The target is a hemerythrin family protein from Desulfuromonadia.

Target sequence: MALMEWNDSLDVKNAIINDQHQQLLALINGLHDAVIDGNGAEALGKTLKGLMDYTEYHFAAEESLMKTHDYPDAVAHMEQHEKLINQVRGLLRKYDSGAPIMMINVLMFLRDWLMDHIHIIDKKFGDFLNTKGVI

Starting nanobody, numbered sequentially along the chain: QVQLVESGGGLVRPGGSLRLSCAASGSIVDLLVMGWYRQAPGKQRELVARIFSGGLTNYADSVKGRFTISRDNAKNAVYLQMNSLKPEDTAVYYCNARGRGRPAPQYWGQGTQVTVSS

Co-folded model of the target and the binder:
Amino acid sequence: MALMEWNDSLDVKNAIINDQHQQLLALINGLHDAVIDGNGAEALGKTLKGLMDYTEYHFAAEESLMKTHDYPDAVAHMEQHEKLINQVRGLLRKYDSGAPIMMINVLMFLRDWLMDHIHIIDKKFGDFLNTKGVI
Amino acid sequence: QVQLVESGGGLVRPGGSLRLSCAASGSIVDLLVMGWYRQAPGKQRELVARIFSGGLTNYADSVKGRFTISRDNAKNAVYLQMNSLKPEDTAVYYCNARGRGRPAPQYWGQGTQVTVSS
Repeated sequence: MALMEWNDSLDVKNAIINDQHQQLLALINGLHDAVIDGNGAEALGKTLKGLMDYTEYHFAAEESLMKTHDYPDAVAHMEQHEKLINQVRGLLRKYDSGAPIMMINVLMFLRDWLMDHIHIIDKKFGDFLNTKGVI
Repeated sequence: QVQLVESGGGLVRPGGSLRLSCAASGSIVDLLVMGWYRQAPGKQRELVARIFSGGLTNYADSVKGRFTISRDNAKNAVYLQMNSLKPEDTAVYYCNARGRGRPAPQYWGQGTQVTVSS
């Protein structure tokens, strides 16, 4: 059973954003599966690094849309993105240095963050894009 | 500052193969993702494949199993091996890359024509 499952409550009414969110869920589920399967630290680090790369890409795509359409709340939304990026980079640096980072705690943090971000921040952005005819 | 230069397009019969290459030149920067988009006449530009600096890949469903993307991070180059080509693959193929940062810069190549015809 997957750690995160897509459902209608996550729909932000934008096809590109929804698709990227589904990819993030899949990557988080993939890291969870690697932990459950007992993968070693090097493999887990690579998996987190891939999730990090996609997260940066996803945030860049959203922020490009915010700029293109003059989203009024862009600054506040981008601050949420920056906070997550900095936190994950910090966790990855500690993990790569051999610090006792429990990957399950990273997963619970990412799950909770993404659910809150989609339900509140990204839905507001999706609603805005719909007023511009962007679906 | 960054320029993307594609090569490897051409005319091929159905079932044939082509290999596209793209290299970034100019101010060398860390490129988060490189990839290929294509645009057929009268259609929207669509993702074909992309590859992240850490090796994560994404493919369009229509090319899975036939196309393989790879990259050389040291050369800032990306490659697309296209096998089992179909007439539906006919399009202009564009190299794309995105840097890191906020805002993340995006770069496009000029495009290379791929034609699959009997």

All structures and binding changes described here are computational predictions, and none has been confirmed by measurement.

The first trial puts valine in place of the binder's Phe52, a CDR2 residue that rests against target Asp53, Tyr54 and Tyr57. Predicted association is strongly disfavored relative to the parent, here the starting design. Valine reaches the same residues, but binder Gly54 loses its backbone hydrogen bond to target Asp53, and binder Leu56 leaves target Leu27. The larger ring probably positions the surrounding loop.

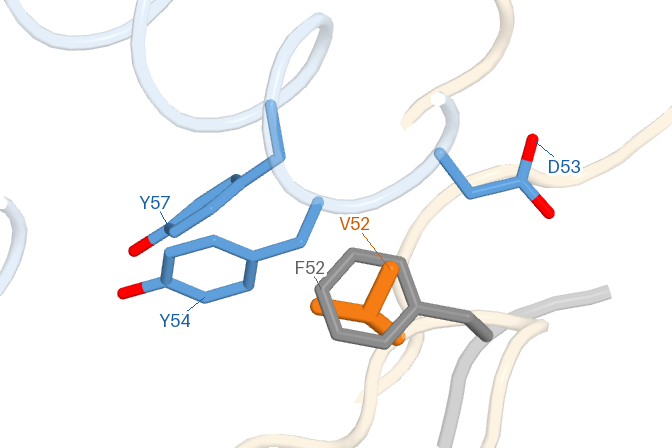
Valine (orange) in place of binder Phe52 (gray), with target Asp53, Tyr54 and Tyr57 (blue). In every panel, a dashed line is a polar contact in that particular model; the discussion ignores those that don't recur across predictions.

Trial 2 puts glutamate in place of binder Arg102 in CDR3, which forms a salt bridge with target Glu63 and a hydrogen bond to the backbone of Met78. The predicted effect on binding is about neutral, and the parent stays. Glutamate gives up both bonds and lies against target Met78, near the like-charged Glu82. The contacts do not explain why this costs so little.

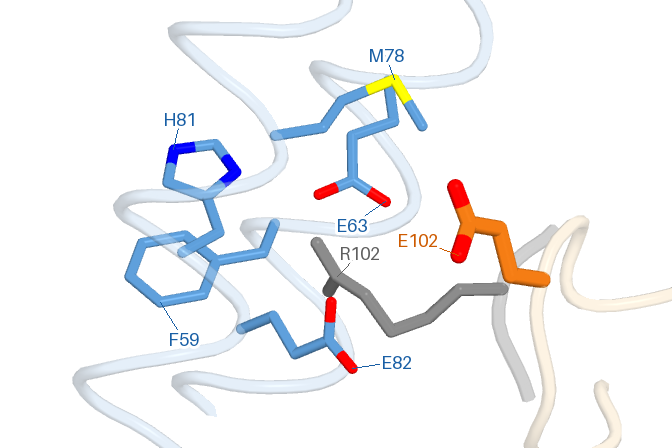
Glutamate in place of binder Arg102, with target Glu63, Met78 and Glu82.

Trial 3 combines alanine in place of binder Ser53 (CDR2) with lysine in place of Arg98 (CDR3). The original residues only graze target Asp53 and Tyr57, respectively. The pair is expected to improve binding and is carried forward. Alanine remains marginal, while lysine settles against target Tyr57. A slimmer side chain may fit better beside that ring, though neither mutation can be credited alone.

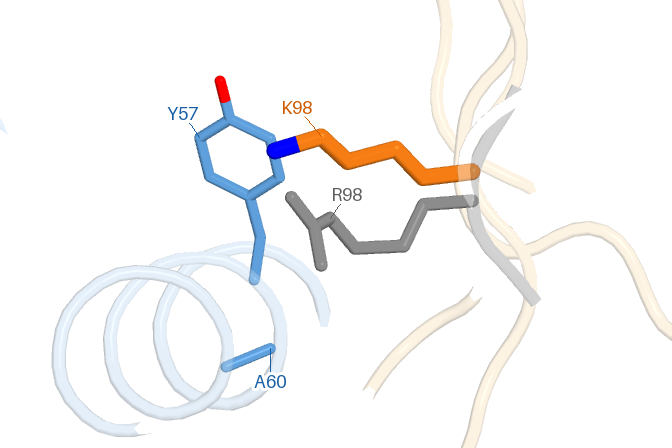
Lysine in place of binder Arg98, with target Tyr57 and Ala60.

Trial 4 places glutamine in place of binder Asn58, a CDR2 residue in faint contact with target Gln23 and Tyr54. Carrying it, the nanobody is probably a stronger binder, and it becomes the parent. Glutamine now lies against target Tyr54, while binder Leu56 loses that contact. The extra methylene plausibly gives the amide the reach it needs.

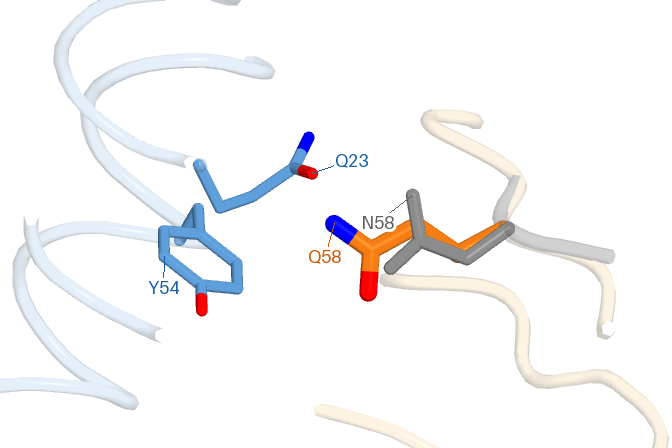
Glutamine in place of binder Asn58, with target Gln23 and Tyr54.

Trial 5 tests arginine in place of binder Gly54, whose backbone hydrogen-bonds to target Asp53. Predicted affinity decreases relative to the parent, and the mutation is dropped. Arginine keeps the bond, contacts target Lys49 and Asp53, and adds a salt bridge to the latter. These gains do not account for the result; the loop may need a backbone shape that glycine adopts most easily.

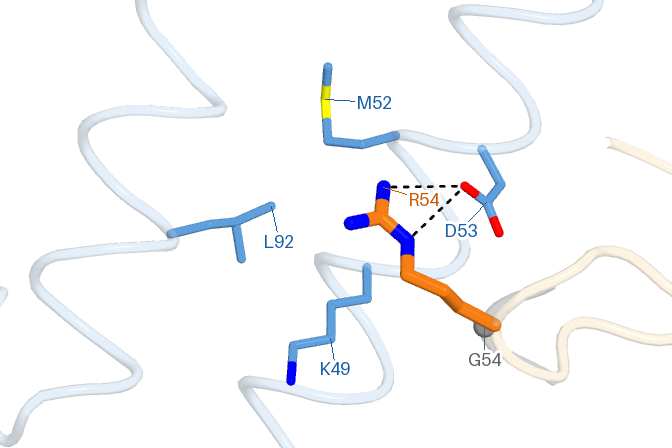
Arginine in place of binder Gly54, with target Lys49 and Asp53.

Trial 6 introduces tryptophan in place of binder Phe52, over target Asp53, Tyr54 and Tyr57. Modelled association is strongly disfavored, so the parent stands. No reliable bound arrangement emerges, leaving the new contacts unknown. Together with the valine result, this suggests a site closely matched to phenylalanine in size and shape.

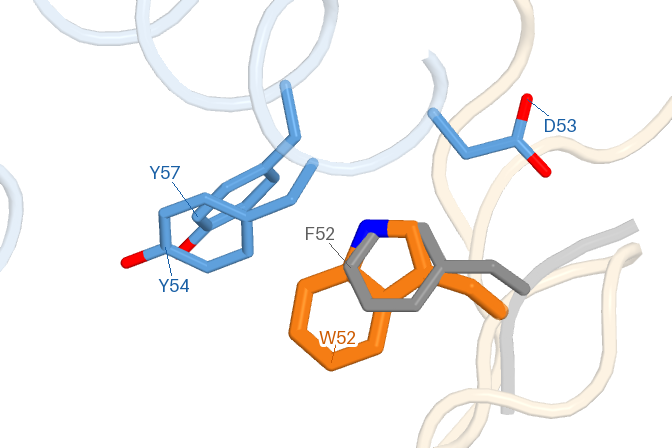
Tryptophan in place of binder Phe52, with target Asp53, Tyr54 and Tyr57.

Trial 7 puts glutamate in place of binder Arg100 in CDR3, which forms salt bridges with target Asp53 and Glu56 while lying near the like-charged Arg89. The computed effect on binding is negative, and arginine is kept. Glutamate only brushes target Glu56, although binder Arg102 gains packing against target Phe59, Ala60 and Glu63. Losing the salt bridges and presenting an acid to an acidic patch probably outweighs that gain.

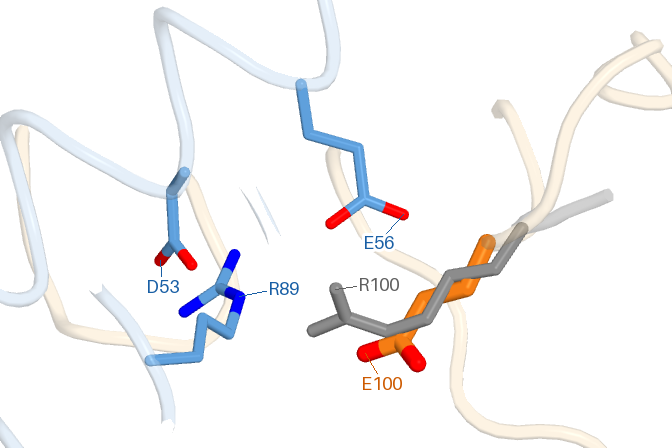
Glutamate in place of binder Arg100, with target Asp53, Glu56 and Arg89.

Trial 8 tests tyrosine in place of binder Arg50, a CDR2 residue that lies against target Tyr57 and hydrogen-bonds to it. The mutation is expected to weaken binding greatly and is discarded. The nanobody shifts, bringing the new ring to target Gln23. Binder Phe52 picks up target Leu27 and Gly50, but binder Leu32 and Val33 in CDR1 both lose target Tyr57. Arginine's flexible stem and polar tip appear to hold the binder in register.

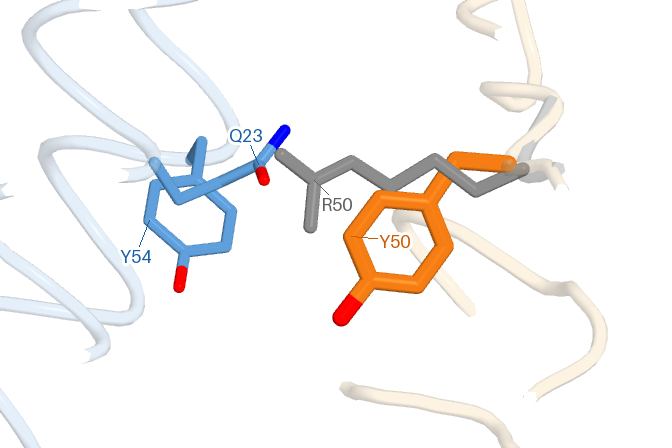
Tyrosine in place of binder Arg50, with target Gln23 and Tyr54 and the earlier binder laid onto the new pose.

Trial 9 pairs alanine in place of binder Val29 with arginine in place of Gly54. The CDR1 valine has no consistent target contact, and the glycine has its backbone bond to target Asp53. This variant is probably a much weaker binder than the parent, which is retained. Arginine makes the same contacts as in trial 5, and alanine makes no steady ones. The loss exceeds that from arginine alone, so Val29 may support CDR1 from within.

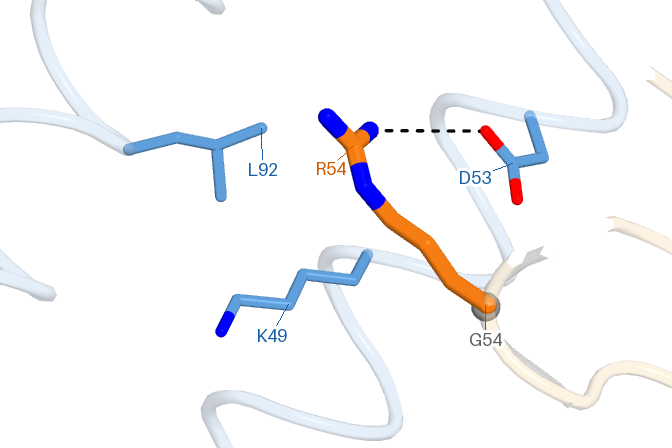
Arginine in place of binder Gly54, with target Lys49, Asp53 and Leu92.

Trial 10 puts glutamine in place of binder Lys98, which lies against target Tyr57. Computed affinity increases, and the variant becomes the parent. Glutamine preserves the tyrosine contact, and binder Arg102 gains a salt bridge to target Glu82. Position 98 evidently needs no charge, and a neutral amide may let the arginine-rich CDR3 settle more favorably.

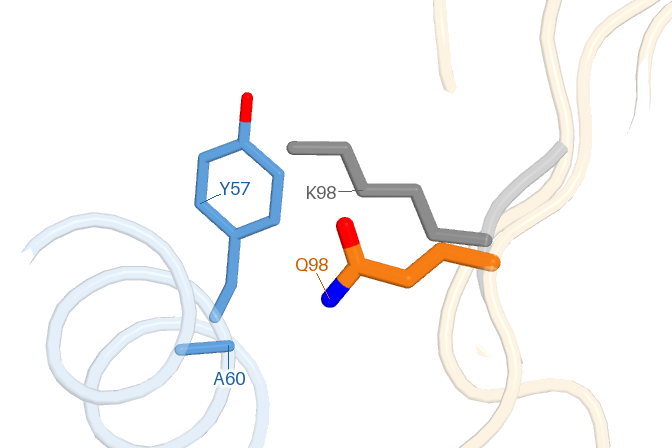
Glutamine in place of binder Lys98, with target Tyr57 and Ala60.

Trial 11 combines asparagine in place of binder Phe52 with serine in place of Gly54. The ring covers target Asp53, Tyr54 and Tyr57, and the glycine backbone bonds to that same aspartate. Predicted association is strongly disfavored, and neither mutation is kept. The binder has no dependable placement on the target. Losing the aromatic packing is a plausible cause, but serine's share cannot be separated.

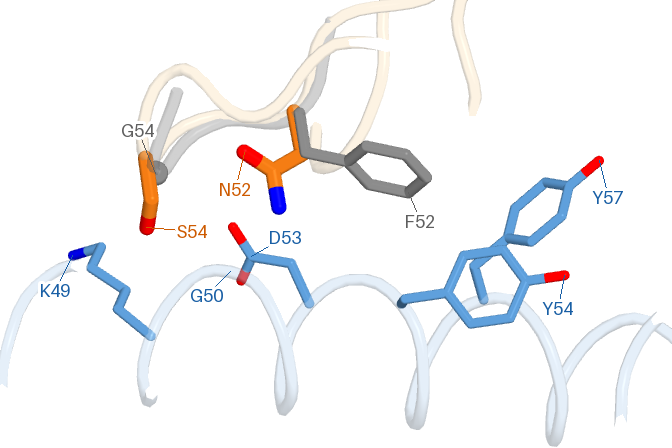
Asparagine and serine in place of binder Phe52 and Gly54, laid onto the parent's pose, with target Asp53, Tyr54 and Tyr57.

Trial 12 puts glutamate in place of binder Leu56 (CDR2) and phenylalanine in place of Arg100. The leucine contacts target Leu27 and Gly50, and the arginine pairs with target Glu56. The predicted effect on binding is strongly negative, leaving the parent unchanged. The new glutamate only skims target Gly50, and phenylalanine meets target Glu56 without a salt bridge. Binder Gln98 also loses target Tyr57, and binder Pro103 loses target Lys67. Both the lost nonpolar contact and the lost charge pairing may contribute.

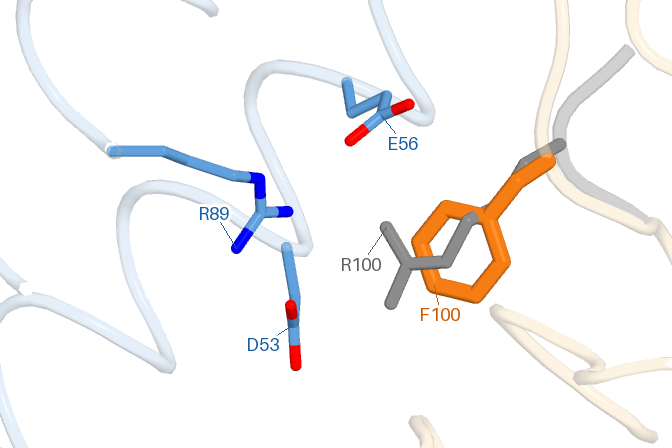
Phenylalanine in place of binder Arg100, with target Asp53, Glu56 and Arg89.

Trial 13 tests leucine in place of binder Gly54, the backbone partner of target Asp53. It is expected to weaken binding and is not adopted. Leucine lies against target Lys46 and Lys49, and the backbone bond disappears. Neighboring contacts rearrange, with binder Phe52 leaving target Asp53 and binder Gln58 leaving target Tyr54. As with arginine, the likely problem is a bulky side chain where the loop prefers glycine.

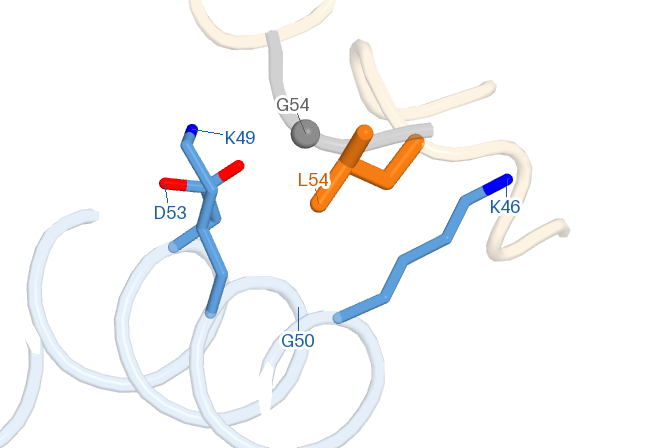
Leucine in place of binder Gly54, with target Lys46, Lys49 and Asp53.

Trial 14 combines leucine in place of binder Arg50 with valine in place of Phe52. Both originals contact target Tyr57, and the ring also covers Asp53 and Tyr54. The result is probably a far weaker binder, so the parent remains. Leucine reaches both target tyrosines but cannot hydrogen-bond to them, and valine retains only target Asp53. Valine alone was strongly unfavorable in trial 1, so leucine's own effect is uncertain.

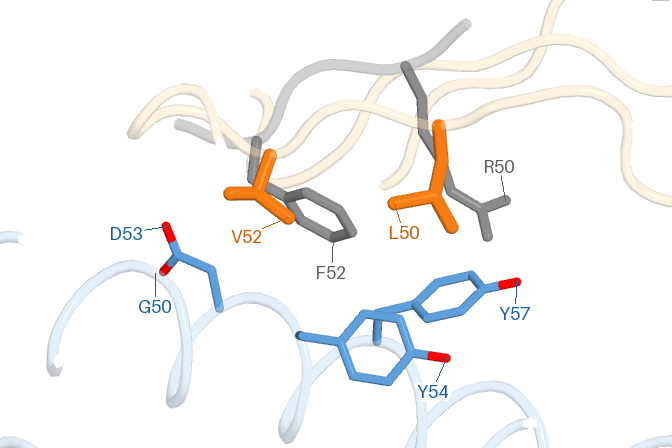
Leucine and valine in place of binder Arg50 and Phe52, with target Asp53, Tyr54 and Tyr57.

Trial 15 puts serine in place of binder Leu56 and methionine in place of Gln58. The leucine rests on target Leu27 and Gly50, and the glutamine on target Tyr54. Predicted affinity decreases sharply, and both mutations are dropped. Methionine keeps the tyrosine contact, serine scarcely reaches target Gly50, and binder Arg102 loses its packing against target Met78 and its salt bridge to Glu82. Lost nonpolar bulk at position 56 would fit both this trial and trial 12, although neither isolates it.

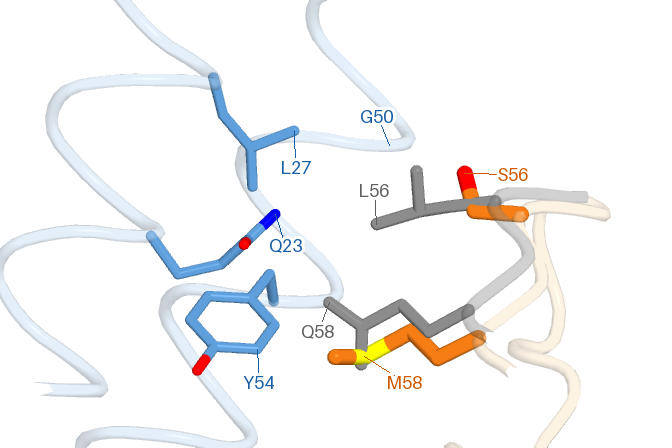
Serine and methionine in place of binder Leu56 and Gln58, with target Leu27, Gly50 and Tyr54.

The best design comes from trial 10, with alanine in place of Ser53, glutamine in place of Asn58 and glutamine in place of Arg98. It is predicted to bind far better than the starting nanobody, through a confidently modelled interface.

Final sequence: QVQLVESGGGLVRPGGSLRLSCAASGSIVDLLVMGWYRQAPGKQRELVARIFAGGLTQYADSVKGRFTISRDNAKNAVYLQMNSLKPEDTAVYYCNAQGRGRPAPQYWGQGTQVTVSS

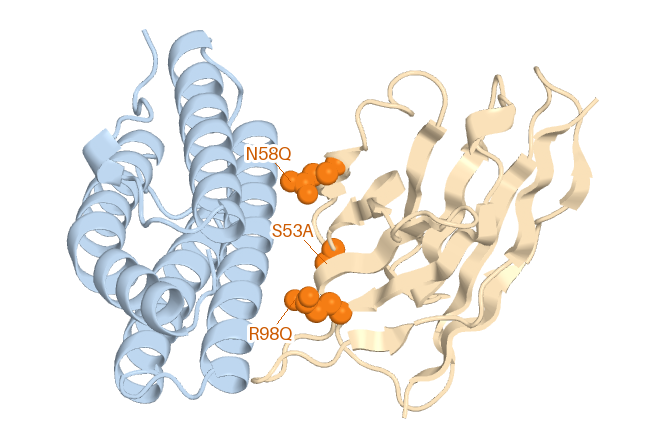
The final complex, with the target in pale blue, the binder in pale orange and side chains that differ from the start as orange spheres.

The predictions favor a binder centered on the target's helical patch of Asp53, Tyr54, Glu56 and Tyr57. Binder Phe52 and Arg50 appear to anchor it, with an aromatic ring across the target tyrosines and a hydrogen bond to Tyr57, supported by binder Leu32 and Val33. Glutamine suits binder positions 58 and 98, beside target Tyr54 and Tyr57, respectively. Glycine is favored at binder position 54, arginine at 100 opposite target Glu56, and probably leucine at 56 against target Leu27. Binder Arg102 also forms salt bridges, yet tolerated charge reversal in the starting design.

The predictions disfavor resizing the binder's Phe52, tyrosine at position 50, bulk at 54 and an acid at 100. Less certainly, they argue against polar residues at 56 and against trimming Val29.